# Substitutions in a minibinder against a response regulator

The starting design was a helical minibinder of 93 residues, modelled with its second and third helices lying against a response regulator from the Alteromonas/Salinimonas group.

Target sequence: MSFTVLVCDDSAIARKMAIRSLPAALQNNVVQAADGQQALSILSAQRIDLLLLDLTMPVLDGVGVLESIRQHMHEVFVLVISGDIQPHMQQKIRQFNVLGFLPKPVCTTRMSYTLSQYGLY

Starting design: MSAEERILEGIRRLPEELARFYEQLIEMLVRRLARGASGESREVIARYAEPLARVLGISLSPEEIAAAFLREYRRSGLSPREFAEAFVAAARR

Folding the sequences together gives this model.
């Protein structure tokens, strides 16, 4: 019935910007995590439909989150958000079932276009 | 055209780089629907069939798309993963 988004980034400003970039209909049901470990705890405790995942974080980074999602077979769609992603990291991320990536800064136009391509908006 | 043929044509028009996403939606849709839990069907359709309905742009409802996939899955004798991969591959021929 509801579509729940988890935003995982160690920057509070980045999380706020990512939330604001979402279509308005999706902004009402958002959960936040400040690191990968918090994100995994949330994924284990409740249904999350879409994870907006930063790669560079303390405690457990974004690649560590992706490894755990695959290992535990979590049913969640993942969209990676990154400020500086090189080709070899993009190839590494493709080994996981991610929708794709968005470069920082995240804007409404790019977010909406990406989500619409996947039928999530 | 049959519902299945409409779905195949719709998938053919979608970006090829998103094929793994469509496979994931189809796999989970048939896996969850084949378990037969009556209380889960609406949630499963909303999670996996509604995105397909939106991207395909065809005149089928999410319920009709789900029914078509389940019917074809049951005829196939394949696992959900094998079925999804085969269905998307068939659309690409």
């Amino acid at each position: 019935m509801s579509f729940t988004v988890l935003v995982c980034d160690d920057s509070a400003i980045a999380r706020k910007m990512a939330i604001r970039s979402l279509p308005a209909a999706l902004q009402n049901n958002v959960v936040q995590a400040a690191d990968g470990q918090q994100a995994l705890s949330i994924l284990s405790a409740q249904r999350i439909d879409l994870l907006l995942l930063d790669l560079t974080m303390p405690v457990l980074d974004g690649v560590g989150v992706l490894e755990s999602i695959r290992q535990h077979m979590h049913e969640v769609f993942v969209l990676v958000i990154s400020g500086d992603i090189q080709p070899h990291m993009q190839q590494k991320i493709r080994q996981f079932n991610v929708l794709g990536f968005l470069p920082k800064p995240v804007c409404t136009t790019r977010m909406s276009y990406t989500l619409s391509q996947y039928g999530l908006y | 055209m049959s519902a299945e043929e409409r779905i195949l044509e719709g998938i053919r028009r979608l970006p090829e780089e998103l094929a793994r996403f469509y496979e994931q939606l189809i796999e989970m849709l048939v896996r969850r629907l084949a378990r037969g839990a009556s209380g889960e069907s609406r949630e499963v359709i909303a999670r996996y069939a509604e995105p397909l309905a939106r991207v395909l742009g065809i005149s089928l409802s999410p319920e009709e798309i789900a029914a078509a996939f389940l019917r074809e899955y049951r005829r196939s004798g394949l696992s959900p993963r094998e079925f999804a991969e085969a269905f998307v591959a068939a659309a690409r021929r």

On binder helix 2, L18 rested against target Q117 and Y118, F21 against target F77, L99 and Y118, and L25 against target F77. Binder M28 touched target E75, with which binder R32 formed a salt bridge.

On helix 3, binder R47 made salt bridges to target D49 and E75 while lying against the target's own R47, and binder Y48 hydrogen-bonded to target E75. Binder P51, R54 and V55 covered the target's stretch from Y118 to L120.

All structures and outcomes here came from prediction rather than measurement, and real binding may differ. Each round altered the best design so far, called the template, and was compared with it.

## Helices 2 and 3 and the target's C-terminal loop

Round 1 introduced I45V, which was level with the template by the score. Neither isoleucine nor the smaller valine kept a lasting contact with the target from this helix 3 position. The starting design remained the template.

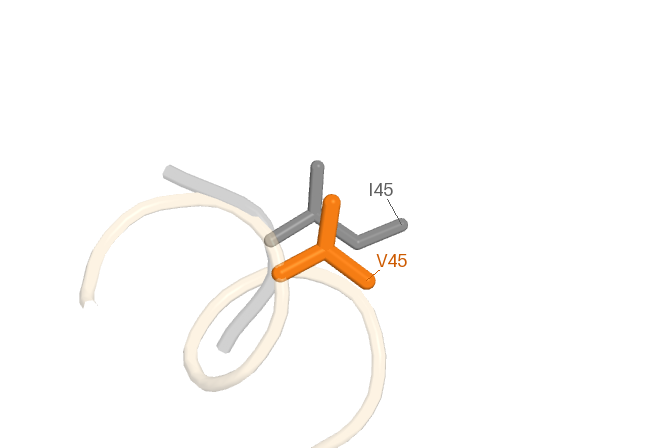
I45V, with the old side chain in gray and the new in orange; target residues, blue in these close-ups, are too distant to appear. Here and below, any dashes link polar atoms that lie close in one sampled model; only those that persist from model to model count as bonds in the text.

In round 2, Y22M was far superior by the score and became the template. The tyrosine on helix 2 had only grazed target Q117, and the methionine made no consistent contact. Elsewhere, binder R32 settled against target E75, while binder P51 lost touch with target G119. The contacts did not account for so large a gain, though a flexible side chain may have let the helices seat differently.

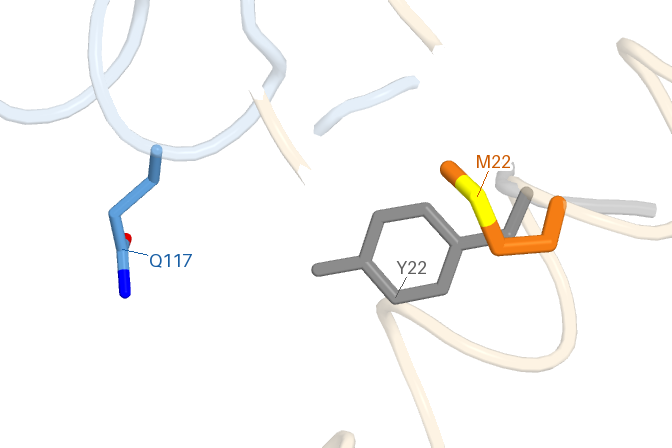
Y22M beside target Q117.

Round 3 tested P51I, which proved superior and was carried forward. Proline had touched target L120, whereas isoleucine reached both G119 and L120. Binder Q24 and M28 gained contact with target F77, and binder V44 with target R47. Binder E43 lost its salt bridge to target R47, and binder R47 its hydrogen bond to the backbone of target E75. Isoleucine probably offered the loop more nonpolar surface, and it also restored a backbone NH to helix 3.

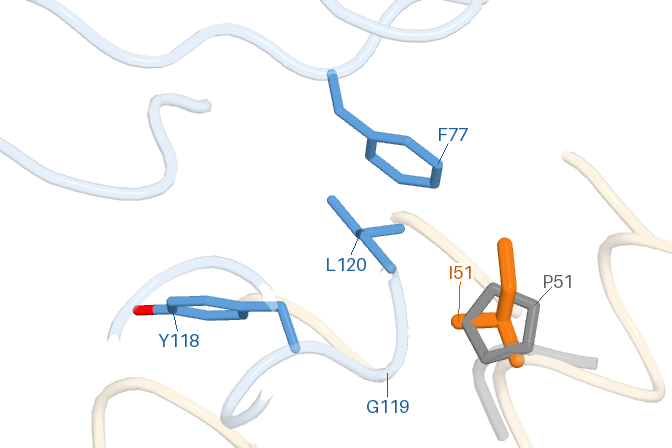
P51I with target F77, Y118, G119 and L120.

Y48N and R54Q, combined in round 4, were far inferior and were dropped. Binder Y48 had hydrogen-bonded to target R47 and E75, and binder R54 to the backbone of target G119. The variant could not be placed reliably on the target. The shorter side chains may have fallen short of those partners, but their effects could not be separated.

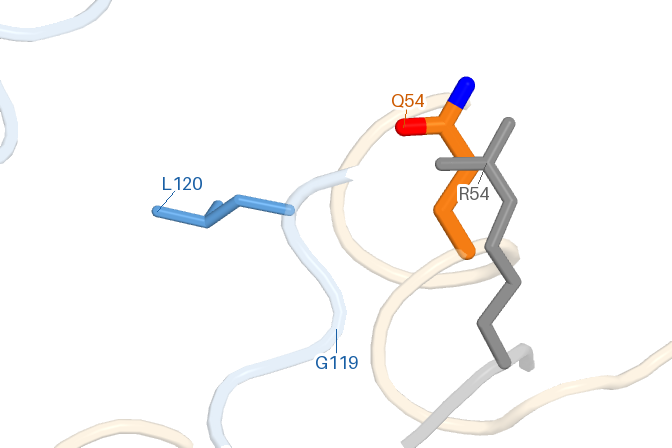
R54Q near target G119 and L120.

Round 5 paired L29M with I45V, and the score was essentially unchanged. Both exchanges kept nonpolar side chains at positions that did not engage the target before or after. Neither was kept.

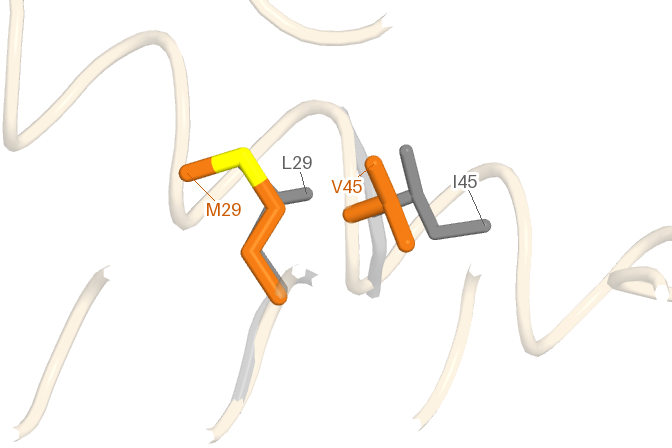
L29M and I45V, with no target residue near enough to draw.

## Around target D49, E75 and F77

The round 6 variant, R47N with Y48K, was far inferior by the score and was set aside. Asparagine preserved the arginine's contact with target M1 and its hydrogen bond to the backbone of target S2, but lost the salt bridge to target D49. Lysine gave up the tyrosine's hydrogen bonds to target R47 and E75 and merely brushed target D49. Moving the positive charge one residue along apparently could not replace these interactions.

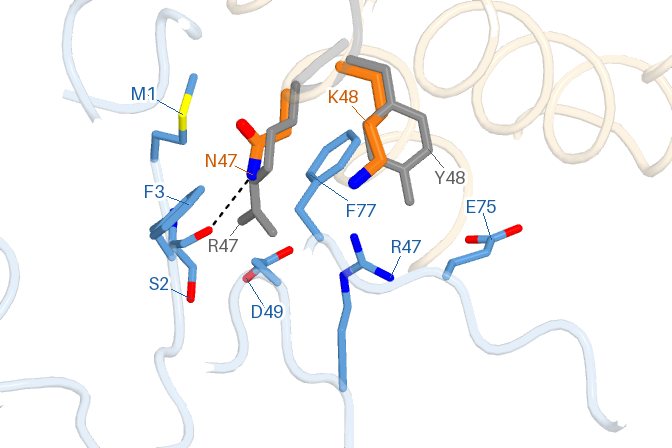
R47N and Y48K among target M1, S2, R47, D49 and E75.

Round 7 brought M28F and V55S, an inferior pair that was not adopted. Phenylalanine kept the methionine's contacts with target E75 and F77 and added V76. Serine only skimmed target Y118 and G119, where valine had sat against Y118, and binder I51 lost target G119. Thinner nonpolar cover at this end was a plausible cause, although the bulkier F28 could also have contributed.

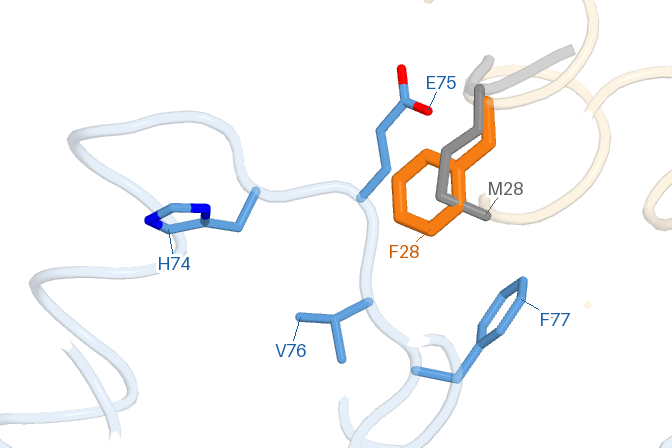
M28F against target H74, E75, V76 and F77.

F21H and R71E followed in round 8 and were superior by the score, giving a new template. Histidine retained the phenylalanine's contacts with target F77, L99 and Y118 and added a hydrogen bond to the Y118 backbone. A flat ring with polar nitrogens seemed to suit a nonpolar patch bordered by accessible backbone. Position 71 on helix 4 stayed clear of the target, but its charge reversal could not be excluded as a contributor.

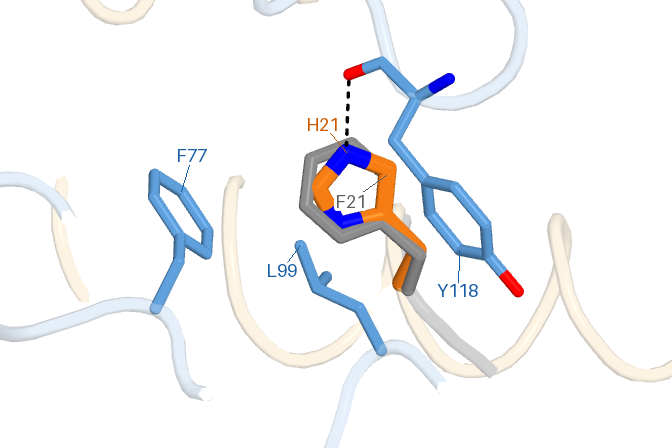
F21H with target F77, L99 and Y118.

In round 9, R47L alone was far inferior, and the template stood. The arginine had lain against target M1 and F3, hydrogen-bonded to the S2 backbone and paired with D49. With leucine, the model found no dependable binding arrangement. Leucine can form neither polar interaction, which suggested that these mattered more than any repulsion from the nearby target R47.

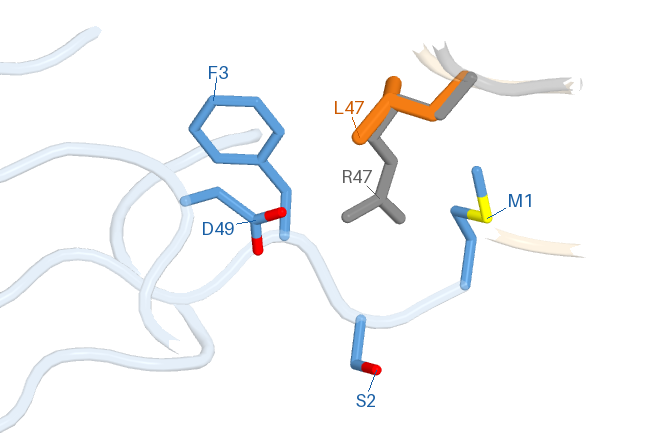
R47L laid onto the earlier design's pose, with target M1, S2, F3 and D49.

Round 10 combined R32K and Y48H, which scored as far inferior and were discarded. Binder R32 had formed a salt bridge with target E75, and binder Y48 had hydrogen-bonded to target E75 and R47. The variant's position on the target was uncertain. Altering two partners of E75 at once may have unsettled this polar cluster.

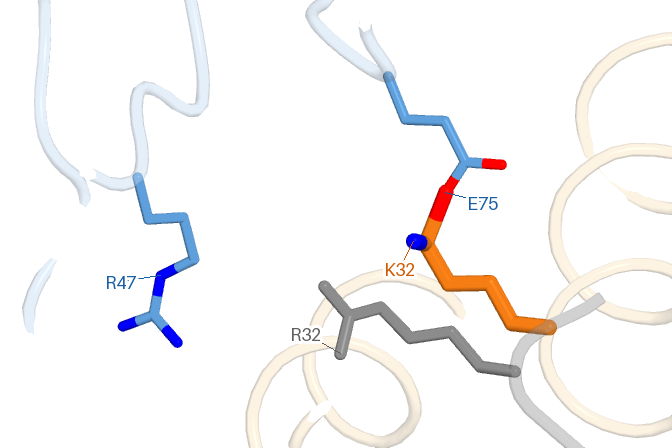
R32K near target R47 and E75.

H21F with I51R, in round 11, was far inferior and was not retained. No trustworthy complex emerged. Phenylalanine could not make the histidine's hydrogen bond to the backbone of target Y118, but earlier templates had accommodated it. Suspicion therefore fell more on arginine, which put a long, charged side chain where isoleucine had fitted against target G119 and L120.

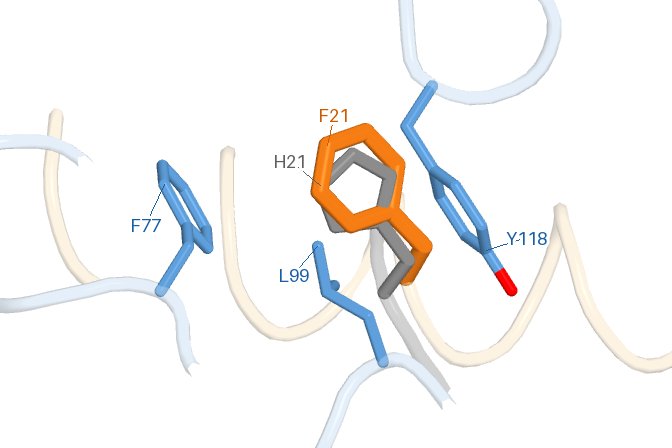
H21F with target F77, L99 and Y118.

## The edges and center of the contact face

Round 12 tried E27D, which was comparable by the score and left the template in place. The glutamate on helix 2 had just reached target M73, and the shorter aspartate lost that marginal contact at no evident cost.

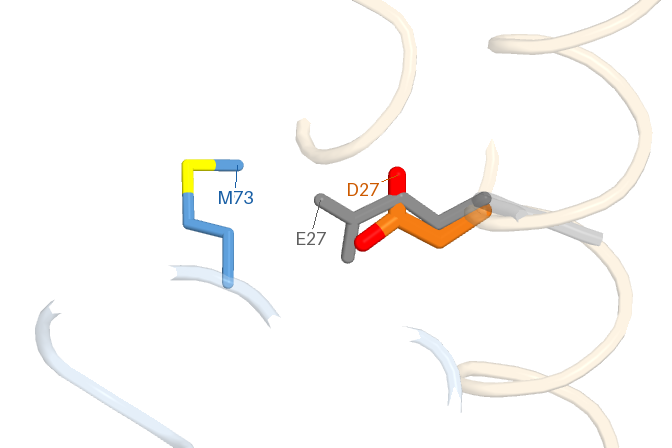
E27D near target M73.

For round 13 the substitutions were Q24V and R32K; the result was inferior and was not kept. Valine touched target N97 instead of F77, which glutamine had contacted. Lysine held the salt bridge to target E75 but lacked the arginine's close packing against it. Either loss could have mattered. Since this variant still docked with K32, Y48H looked the likelier source of the larger drop in round 10.

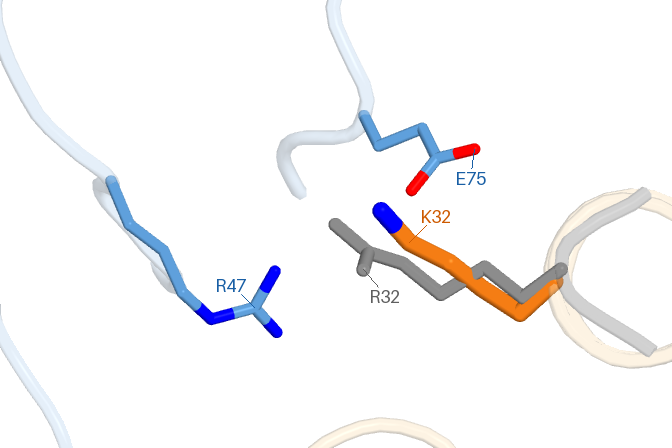
R32K beside target R47 and E75.

Round 14 made R20Y and R47Y, and the design was far inferior by the score, so neither was adopted. Binder R20 had only lightly touched target R94 and N97, whereas binder R47 had held target M1, S2, F3 and D49. The variant had no well-defined placement. Losing the salt bridge to D49 would fit the earlier results at position 47, though Y20 was not tested alone.

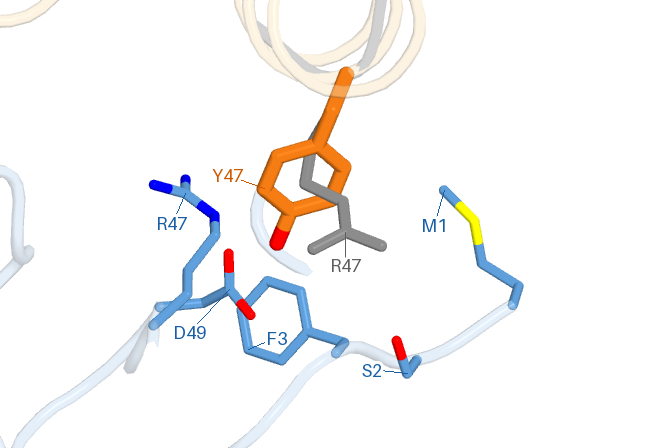
R47Y laid onto the earlier design's pose, with target M1, S2, F3, R47 and D49.

With E4R and L29M, round 15 produced a superior design, which became the template. Neither position 4 on helix 1 nor position 29 on helix 2 had a persistent target contact before or after, so the contacts left the gain unexplained. L29M had made little difference alongside I45V on an earlier template, which hinted at the charge reversal at position 4 without isolating it.

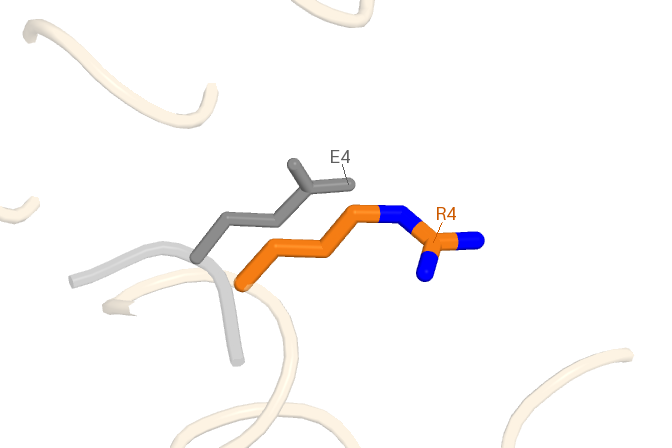
E4R, with no target residue close enough to show.

L25Y, the single substitution of round 16, was far inferior and was dropped. Leucine had rested on target F77, and with tyrosine the binder could not be convincingly docked. The larger ring and its hydroxyl probably did not fit this nonpolar spot.

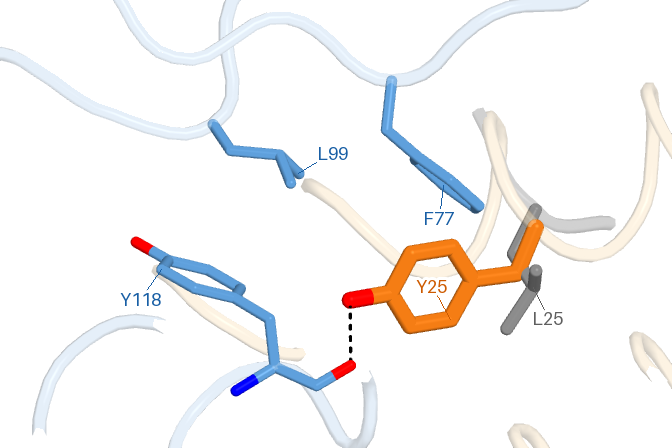
L25Y with target F77, L99 and Y118.

Round 17 joined L18E to R47Y, and this variant was far inferior by the score, leaving the template unchanged. Binder L18 had lain against target Y118, and binder R47 had bonded to the backbone of target M1 and S2 and paired with D49. The predicted arrangement was unreliable. A carboxylate beside the Y118 ring may have been unfavorable, but its effect was confounded by the loss of the arginine.

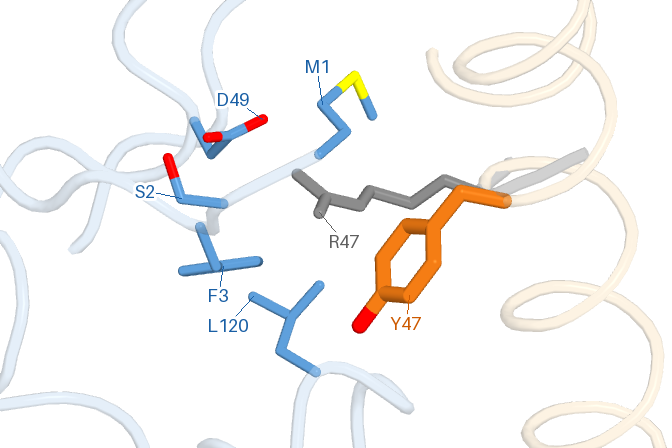
R47Y laid onto the earlier design's pose, with target M1, S2, F3, D49 and L120.

In round 18, E17D was about equal to the template and was not taken up. The glutamate on helix 2 had glancing contacts with target R94 and Y118, and aspartate kept only the latter. Side-chain length seemed to matter little at this edge.

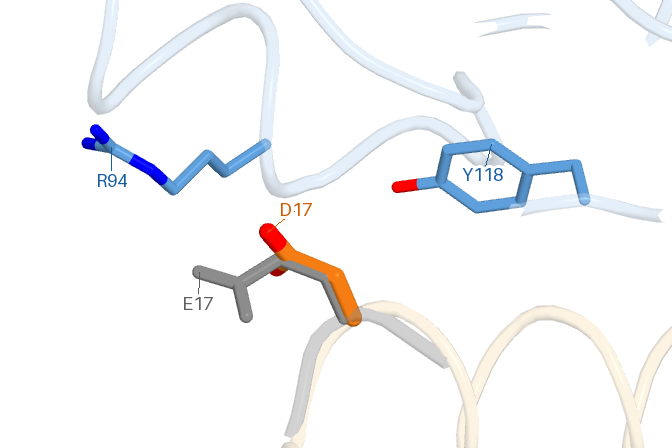
E17D near target R94 and Y118.

Round 19 tested V44W and R54N, which were inferior by the score and were not carried forward. Tryptophan kept the valine's contact with target R47 and also reached target E75, while binder R32 lost its packing against E75. Asparagine preserved the arginine's contact and backbone hydrogen bond with target G119. The large indole may have crowded R32, although a cost from R54N remained possible.

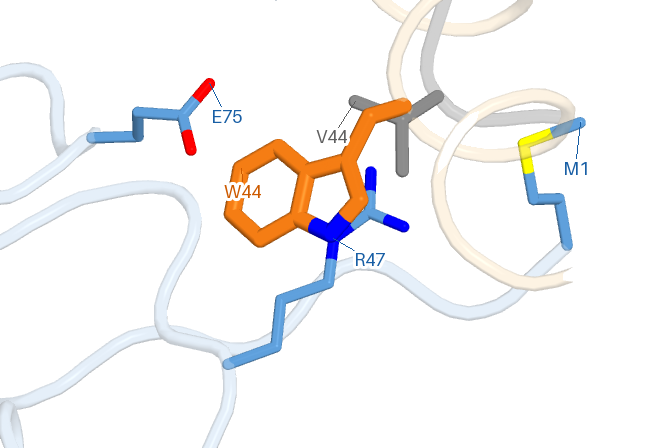
V44W with target M1, R47 and E75.

## The resulting interface

The best design was the template from round 15, carrying E4R, F21H, Y22M, L29M, P51I and R71E. It was far superior to the starting design by the score, and its interface was predicted with confidence.

Final design: MSARERILEGIRRLPEELARHMEQLIEMMVRRLARGASGESREVIARYAEILARVLGISLSPEEIAAAFLEEYRRSGLSPREFAEAFVAAARR

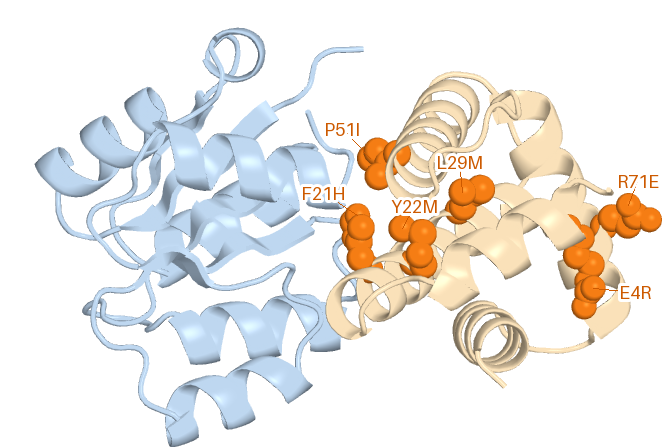
The final complex, with the target in pale blue, the binder in pale orange and the side chains that differ from the start as orange spheres.

The predictions favored close-fitting, mostly nonpolar cover over target F77, L99 and Y118 to L120. Binder L18 and V55 lay against Y118, binder L25 and M28 against F77, and binder I51 spanned F77, G119 and L120. Histidine at binder position 21 combined ring packing with a backbone hydrogen bond, and binder Q24 and R54 bonded to the backbone of target V76 and G119, respectively.

On the polar side, the predictions favored arginine at binder position 47 for target D49 and the N-terminal backbone, tyrosine at 48 for target R47 and E75, and arginine at 32 for target E75. Away from the main contacts, methionine was preferred to tyrosine at binder position 22, while positions 17, 27 and 45 tolerated conservative changes.

The clearest things to avoid were tyrosine at binder position 25 and replacement of binder R47. Every variant lacking binder Y48 was also far inferior, though each carried a second substitution. With that same caveat, the predictions argued against charge at binder positions 18 and 51, a small polar residue at 55 and extra bulk at 44.